# Tuning a nanobody against Pai 1

The target is protease synthase and sporulation negative regulatory protein Pai 1, from Bacillota, possibly just one domain of it.

Target sequence: MEKIEIKKMTVSDAELLQTISIETYRDTFGAYNSEELMRIYLDEAYEINKLMKELQNEQSEFYWAMVDGEIAGYLKLNVDQAQSEKMGDHFLEIERIYVRSAFKANGIGSTLMALAIQRAQEQQKEAIWLGVWEHNHPALRFYKKHGFSHHSEHIFYMGDDAQTDYIFVKKINGGEMNE

Starting nanobody (VHH): QVQLQESGGGLVQAGGSLRLSCAASGNTRLIAITGWYRQAPGKERELVASINVDGKTNYADSVKGRFTISRDNAKNTVYLQMNSLKPEDTAVYYCAAQLLKPSGGFRRPRLTPPYWGQGTQVTVSS

Predicted starting complex, target first:
């Protein structure tokens, strides 16, 4: 089994994080949005100074998963005021968990999920939450496999296009096996 | 955030024309869709026309063929050309814009709630 190394990011990772973040977003949503809308969104959402500020935020944690010195995936975790929605002080958010396609089937996703669970336990959090688009079926299967379940949802309209994001939650229980 | 200022309303005879303008200021680069809405006394506010970032337009059936929405990106202004006006078009006309809202995780781009202008009165006499 290839050894997976975890490396915590610092602000010096900002440009590489920008590149990987744009890759992630286009892989997930590029087929569902016009190029002009995507370009405007990505220029704003992943602007380099914004990423640098996020990397320096003490309530957020960013990690690379590395295989043989190559980036295989990444993880973004938030607590407290850094959370993307108001879920409360007892939650840790997985804002991003991503495995690059060339590194699928190497256990990267499960390793990053284990790290998220470990960090929630170390900070004495009661649960982990994430937001996921209803049609991101690979992500939905992965989260359910790791013990997440539907908690709530948001329905909003983009013109006449209805969109639903699920809020999935996993409770952190000592001594339980998380299937 | 954006601020919207409407102009061009007024009194016009049936069969006449008016051109409404909606000038935007603030974070105008993030505008994903701009629309004109109208509200007659005692009625709900309804969409009249919209234009998105790709230039795609949408019209209410009641105005199709008579009204034209357009955009001047250099002036950050959206226009509603209203031709062949009818007394039924009498209403307060509102400009509205929704902006792309930054989001995280595996979520599609979201829009803000609409930012509204103050409205401009259009009155079409018989």
């Amino acid at each position: 089994m290839e050894k997976i190394e975890i490396k915590k990011m610092t602000v010096s990772d900002a440009e590489l994080l920008q590149t990987i973040s744009i890759e992630t977003y286009r892989d997930t949503f590029g087929a569902y949005n016009s190029e002009e809308l995507m370009r405007i969104y990505l220029d704003e959402a992943y602007e380099i100074n914004k990423l640098m500020k996020e990397l320096q935020n003490e309530q957020s944690e960013f990690y690379w998963a590395m295989v043989d010195g190559e980036i295989a995936g990444y993880l973004k975790l938030n607590v407290d005021q850094a959370q993307s929605e108001k879920m409360g002080d007892h939650f840790l958010e997985i804002e991003r968990i991503y495995v690059r396609s060339a590194f699928k089937a190497n256990g990267i996703g499960s390793t990053l999920m284990a790290l998220a669970i470990q960090r929630a336990q170390e900070q004495q959090k009661e649960a982990i939450w994430l937001g996921v688009w209803e049609h991101n079926h690979p992500a939905l299967r992965f989260y359910k496999k790791h013990g997440f379940s539907h908690h709530s949802e948001h329905i909003f309209y983009m013109g006449d296009d209805a969109q639903t994001d699920y809020i999935f939650v996993k409770k952190i229980n000592g001594g339980e096996m998380n299937e | 955030q954006v601020q919207l200022q409407e102009s061009g309303g007024g009194l016009v005879q049936a069969g006449g024309s008016l051109r409404l303008s909606c000038a935007a200021s603030g974070n105008t680069r993030l505008i994903a869709i701009t629309g004109w809405y109208r509200q007659a006394p005692g009625k709900e506010r309804e969409l009249v026309a919209s234009i998105n970032v790709d230039g795609k337009t949408n019209y209410a059936d009641s105005v199709k063929g008579r009204f034209t929405i357009s955009r001047d990106n250099a002036k950050n202004t959206v226009y509603l050309q209203m031709n062949s006006l009818k007394p039924e078009d009498t209403a307060v006309y509102y400009c509205a814009a929704q902006l792309l809202k930054p989001s995280g995780g595996f979520r599609r781009p979201r829009l803000t709630p609409p930012y509204w202008g103050q409205g401009t009165q259009v009155t079409v006499s018989s």

Both chains are numbered sequentially, with no antibody numbering scheme. The target's site combines helical residues such as Tyr25, Leu37 and Tyr41, strand residues such as Glu95, Arg96 and Trp133, and loop residues such as Ser34 and Glu85. The nanobody meets it with its three binding loops, CDR1, CDR2 and CDR3.

All structures and binding outcomes here are predictions, with no measured affinities behind them. Each variant mutates the best design so far and is compared with it.

## 1. D54K

What happens when D54K reverses a charge in CDR2?

Result: The variant is predicted to bind much worse, and the starting design stays. The binder's Asp54 hydrogen-bonds to the target's Ser34. Lysine is longer and cannot accept that kind of bond, which may matter, but the model finds no reliable pose from which to read new contacts.

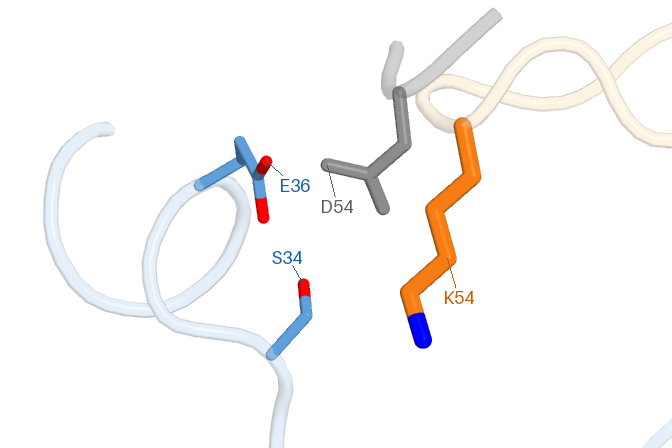
D54K beside the target's Ser34 and Glu36, with the old side chain gray, the new one orange and target residues blue. Dashes in these pictures mark polar contacts in a single prediction; the discussion ignores those that don't recur across predictions.

## 2. S103T

Does the methyl group that S103T adds to CDR3 matter?

Result: Predicted binding is about the same, so serine stays. Threonine keeps a hydroxyl and the side-chain hydrogen bond to the target's Tyr41, though the backbone bond to that residue disappears. The binder's Pro102 gains contact with the target's Ala45, perhaps compensating.

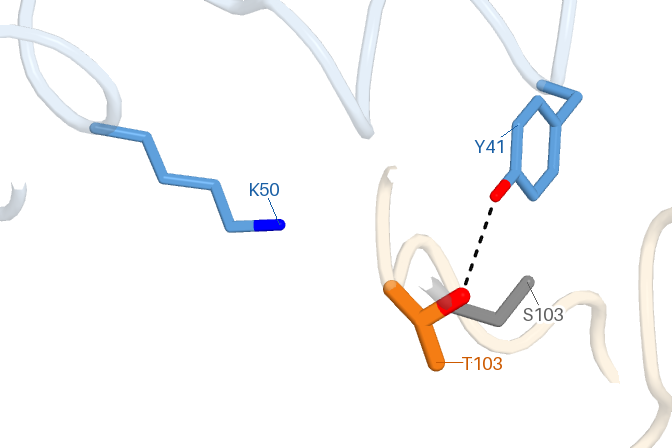
S103T with the target's Tyr41 and Lys50.

## 3. R107S

What follows when R107S shortens and neutralizes a CDR3 side chain?

Result: The variant is expected to bind about as well and is not adopted. Serine gives up arginine's salt bridge to the target's Glu85 and its contacts with Gly131 and Asp165, retaining the backbone hydrogen bond to Tyr25. In this setting, the side-chain contacts seem dispensable.

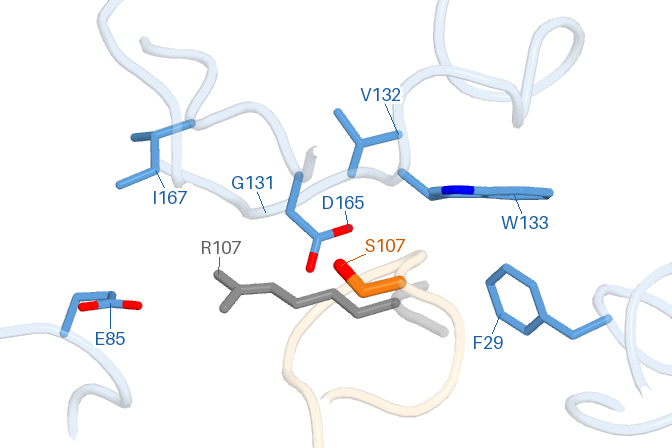
R107S among target residues including Glu85, Gly131 and Asp165.

## 4. L30P and R107Y

How does L30P in CDR1 combine with R107Y in CDR3?

Result: This is expected to be a much weaker binder, and both mutations are dropped. The binder's Leu30 rests against the target's Glu44, while Arg107 pairs with Glu85. Proline restricts the backbone and tyrosine brings a bulky ring. With no dependable pose for the variant, neither can be singled out.

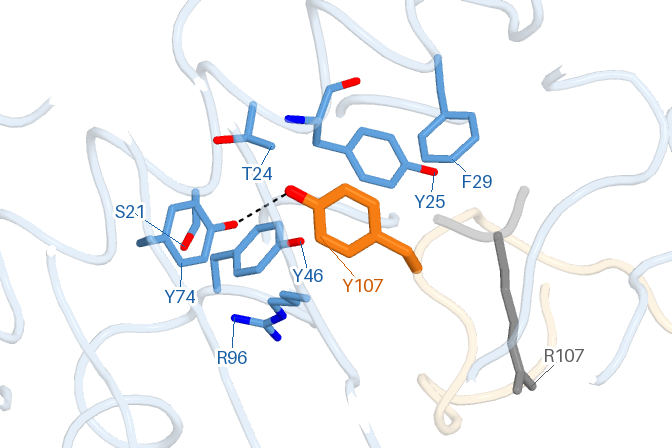
R107Y with target residues including Tyr25, Phe29 and Arg96.

## 5. F106N

What does F106N do by trading an aromatic ring in CDR3 for a small amide?

Result: The variant is predicted to bind better and becomes the best design so far. Phenylalanine lies against the target's Thr24, Thr28, Ile97 and Tyr98, with a backbone bond to Trp133. Asparagine instead hydrogen-bonds to the backbone of the target's Glu95 and Ile97 and touches Arg96. An amide can both donate and accept hydrogen bonds, which probably suits this strand. The binder's Pro102 also gains contact with the target's Tyr41 and Ala45.

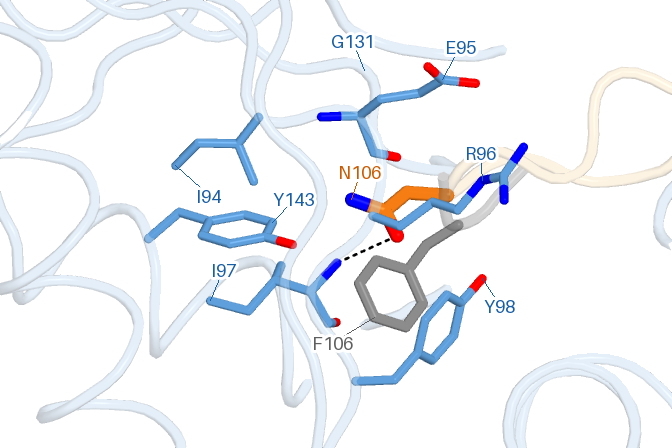
F106N beside target residues including Glu95, Arg96 and Ile97.

## 6. S103D

How does CDR3 respond to the negative charge of S103D?

Result: A stronger binder is expected, and Asp103 is carried forward with Asn106. Like serine, aspartate hydrogen-bonds to the target's Tyr41 and, through its backbone, to Arg96, so the contacts do not explain the gain. A carboxylate may be a better partner for the tyrosine hydroxyl than the neutral serine or threonine.

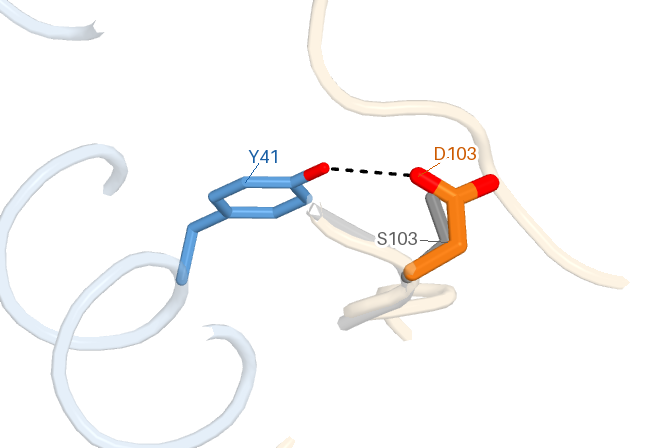
S103D with the target's Tyr41.

## 7. P109I

What changes when P109I replaces a CDR3 proline with a branched side chain?

Result: Predicted binding barely moves, so proline stays. Isoleucine keeps the contacts with the target's Tyr25, Asn33, Leu37 and Tyr41, adding Met38 and a backbone hydrogen bond to Tyr25. Losses elsewhere may offset this, including the bond from the binder's Arg108 to the target's Asn33.

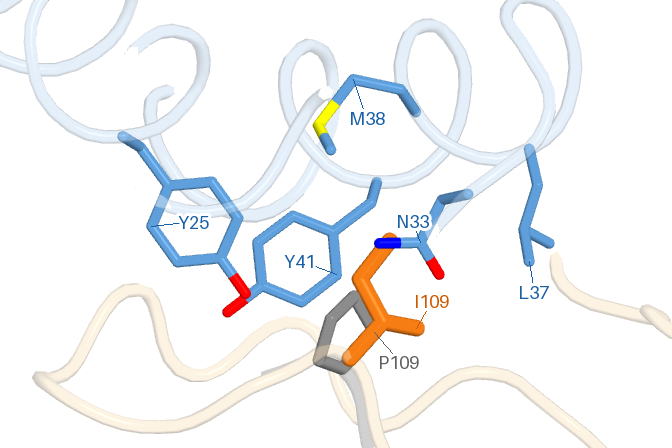
P109I among the target's Tyr25, Asn33, Leu37, Met38 and Tyr41.

## 8. D54Y and N58D

What comes of pairing D54Y and N58D in CDR2?

Result: The pair is predicted to bind far worse and is set aside. Tyr54 leans against the target's Ser34 and Leu37 but lacks aspartate's hydrogen bond. Asn58 only grazes the target's Asp160, and Asp58 has no lasting contact. Both replacements of the binder's Asp54 accompany large losses, suggesting its bond matters, though N58D may contribute here.

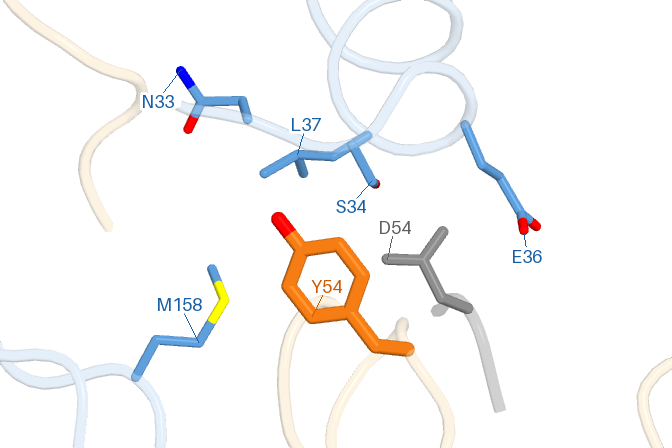
D54Y with target residues including Ser34, Glu36 and Leu37.

## 9. G105H and P109L

How do G105H and P109L act together in CDR3?

Result: A far weaker binder is expected, so neither is kept. His105 retains glycine's backbone bond to the target's Tyr98 and adds contact with Ser84 and Glu95. Leu109 sits much as isoleucine does. The binder's Asn106 loses a hydrogen bond to the target's Glu95 backbone. Histidine may crowd the loop, but neither mutation is tested alone.

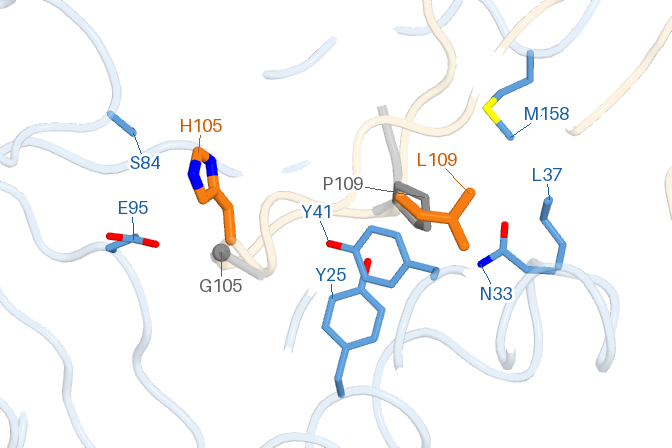
G105H and P109L with target residues including Leu37, Tyr41, Ser84 and Glu95.

## 10. Q98R

Does Q98R, a new positive charge in CDR3, make a difference?

Result: No real change in binding is predicted, and glutamine remains. It brushes the target's Tyr157 and Gly159, while arginine brushes Phe156 and Tyr157. Neither engages firmly, which probably explains the tie.

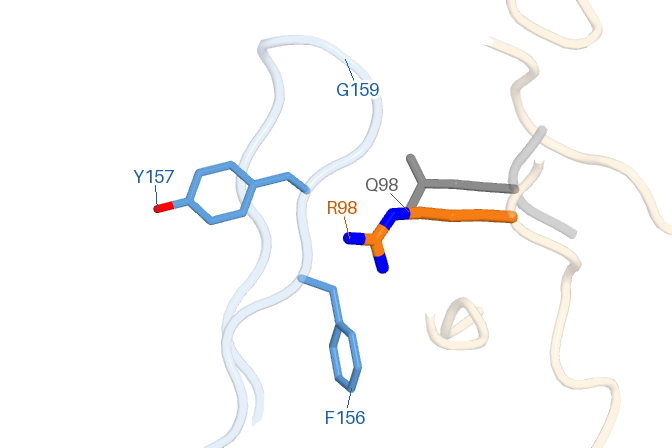
Q98R near the target's Phe156, Tyr157 and Gly159.

## 11. D103G and R107L

What if D103G and R107L remove two charges from CDR3?

Result: The variant is predicted to bind worse and is dropped. Gly103 trades hydrogen bonds with the target's Tyr41 and Arg96 for a backbone bond to Lys50. Leu107 keeps arginine's close contacts but cannot form its salt bridge to the target's Glu85. Losing aspartate plausibly costs something, given its earlier gain, though the effects cannot be separated.

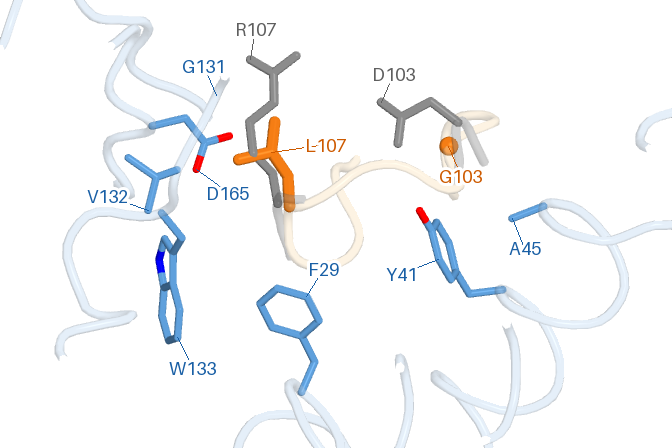
D103G and R107L with target residues including Tyr41, Gly131 and Asp165.

## 12. L100I

Does it matter that L100I moves the branch in a CDR3 side chain?

Result: The variant is expected to be an equally good binder, and leucine stays. Both side chains nestle against the target's Leu37, Ile40 and Tyr41. This hydrophobic patch appears to accept either shape.

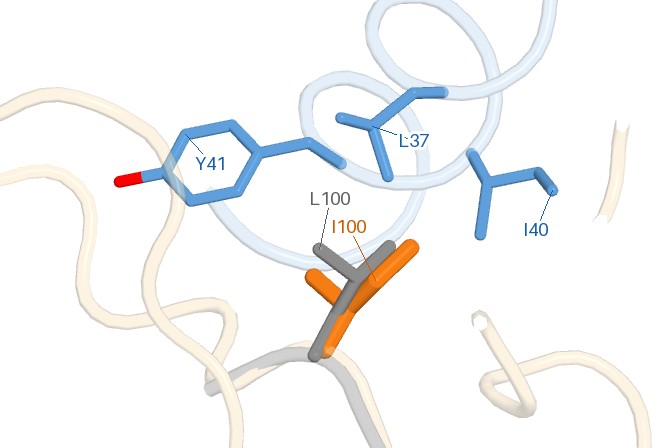
L100I against the target's Leu37, Ile40 and Tyr41.

## 13. Q98L and R107S

How does R107S fare alongside Q98L in CDR3?

Result: Much worse binding is predicted, and both are discarded. Leu98, like glutamine, hardly reaches the target. Ser107 loses the salt bridge to the target's Glu85 but hydrogen-bonds to Asp165, and the binder's Asp103 loses its backbone bond to the target's Arg96. R107S alone is neutral in the starting design, so the cause could be Q98L, the pairing or the changed loop. The contacts do not settle it.

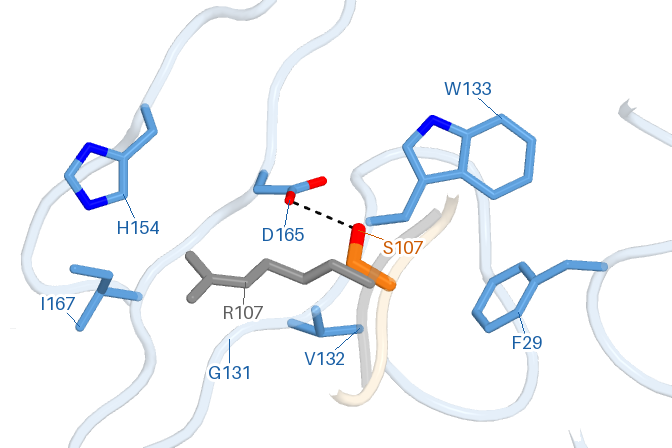
R107S among target residues including Gly131, Trp133 and Asp165.

## 14. R108N and P109I

What happens when R108N joins its CDR3 neighbor P109I?

Result: This variant is expected to be a stronger binder and is the new best design so far. Asn108 keeps arginine's contacts with the target's Phe29 and Trp133 and its hydrogen bond to Asn33, giving up Tyr32 and Gln163. Ile109 again adds the target's Met38 and a backbone bond to Tyr25. Since P109I alone changes little, R108N appears to make the difference, at least beside isoleucine. The shorter side chain may preserve the Asn33 bond that arginine loses in that setting.

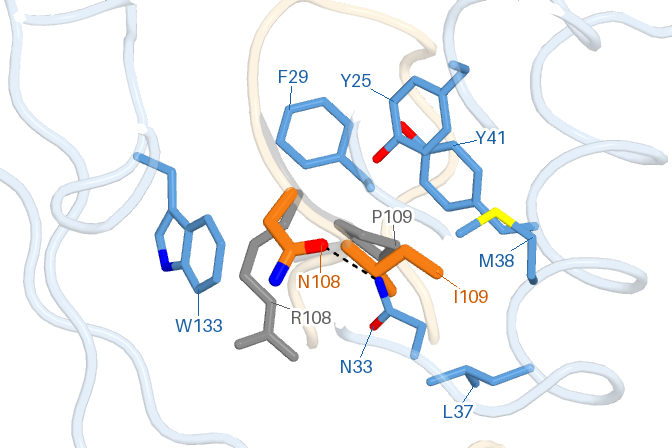
R108N and P109I with target residues including Phe29, Asn33, Met38 and Trp133.

## 15. K101Y

What is the effect of K101Y, which swaps a CDR3 charge for a ring?

Result: Binding is predicted to be essentially unchanged, so lysine stays. Both residues only skim the target's Tyr41, suggesting that this side chain contributes little.

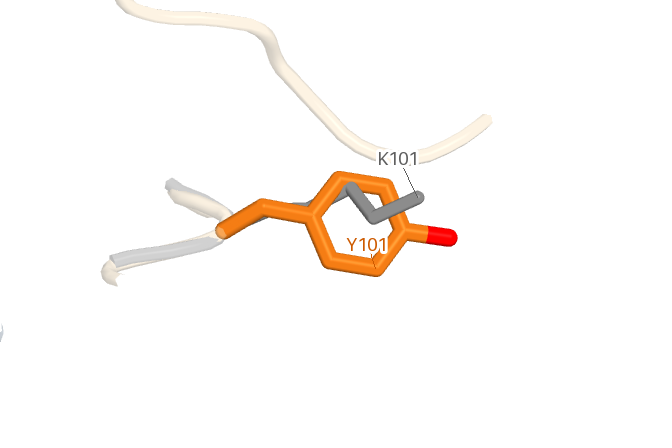
K101Y, with no target residue close enough to be drawn.

## 16. N108P

How does CDR3 take to the backbone constraint of N108P?

Result: The variant is predicted to bind worse, and asparagine is retained. Proline still touches the target's Phe29 and Trp133 and adds Phe156, but loses the hydrogen bond to Asn33. The binder's Asn106 also loses a bond to the target's Glu95 backbone. Extra nonpolar contact apparently cannot replace these bonds.

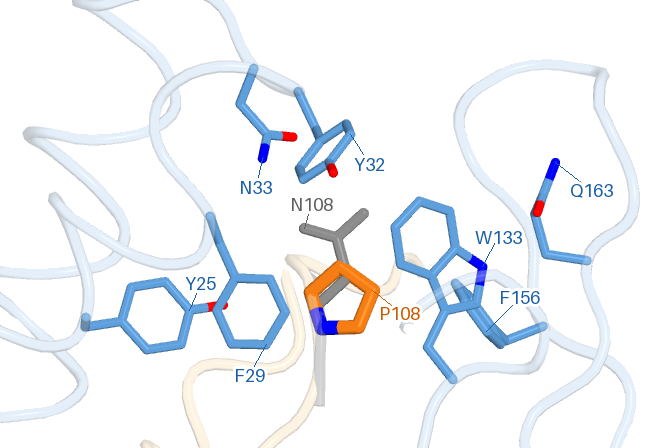
N108P with target residues including Phe29, Asn33, Trp133 and Phe156.

## 17. V53F and G104Q

What follows from enlarging two residues, with V53F in CDR2 and G104Q in CDR3?

Result: The variant is expected to be a much weaker binder, and neither mutation is kept. Phe53 retains valine's contacts with the target's Glu36 and Leu37 but loses Ile40. Gly104 makes backbone hydrogen bonds to the target's Tyr41, Tyr46 and Arg96, whereas Gln104 scarcely reaches Tyr41. The binder's Asp54 also loses its bond to the target's Ser34. Added bulk may displace both loops, with each mutation's share unknown.

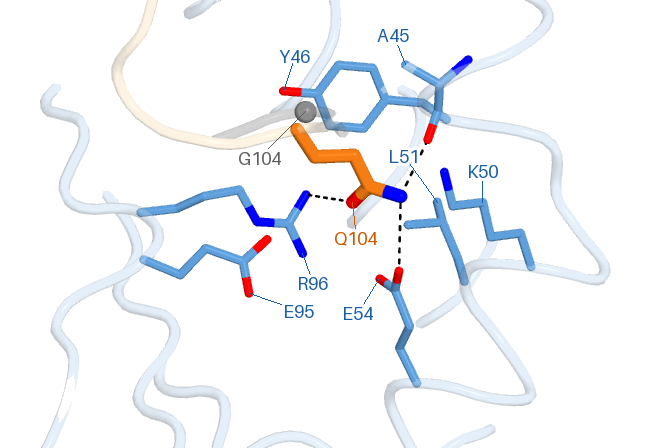
G104Q with target residues including Tyr46, Lys50 and Arg96.

## The final design

The best design overall is variant 14, carrying S103D, F106N, R108N and P109I. It is predicted to bind far better than the start, with a confidently modelled interface.

Final sequence: QVQLQESGGGLVQAGGSLRLSCAASGNTRLIAITGWYRQAPGKERELVASINVDGKTNYADSVKGRFTISRDNAKNTVYLQMNSLKPEDTAVYYCAAQLLKPDGGNRNIRLTPPYWGQGTQVTVSS

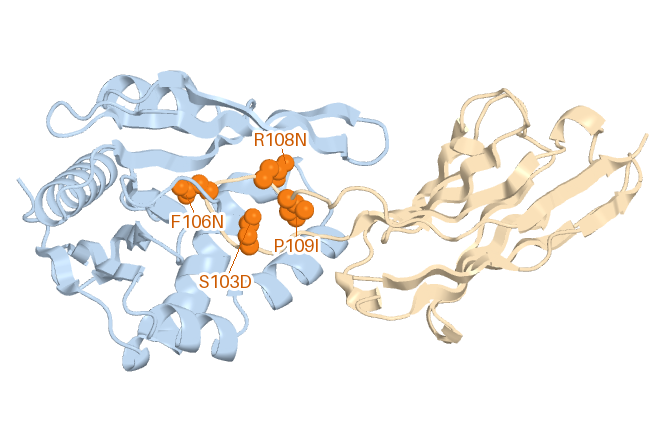
The final complex, with the target pale blue, the binder pale orange and side chains that differ from the start as orange spheres.

## What this target wants

The predictions favor an interface carried mainly by CDR3, with compact polar side chains at three binder positions. Asp103 bonds to the target's Tyr41, Asn106 to the backbone from Ile94 to Ile97, and Asn108 to Asn33. Aliphatic side chains at binder positions 100 and 109 cover the target's Leu37 and Tyr41. The binder's Arg107 and Arg110 pair with the target's Asp165, and keeping Arg107 is the cautious choice, since every double mutant that replaces it fares worse.

Outside CDR3, the predictions favor retaining the binder's Asp54 opposite the target's Ser34, Val53 against the neighboring helix, and Arg29 and Leu30 at the target's Glu44.

They disfavor lysine at binder position 54, proline at 108 and a return to phenylalanine at 106. Enlarging the binder's Gly104 or Gly105 also looks risky, though that evidence comes only from paired mutations. Throughout, well-placed hydrogen bonds appear to count for more than added bulk.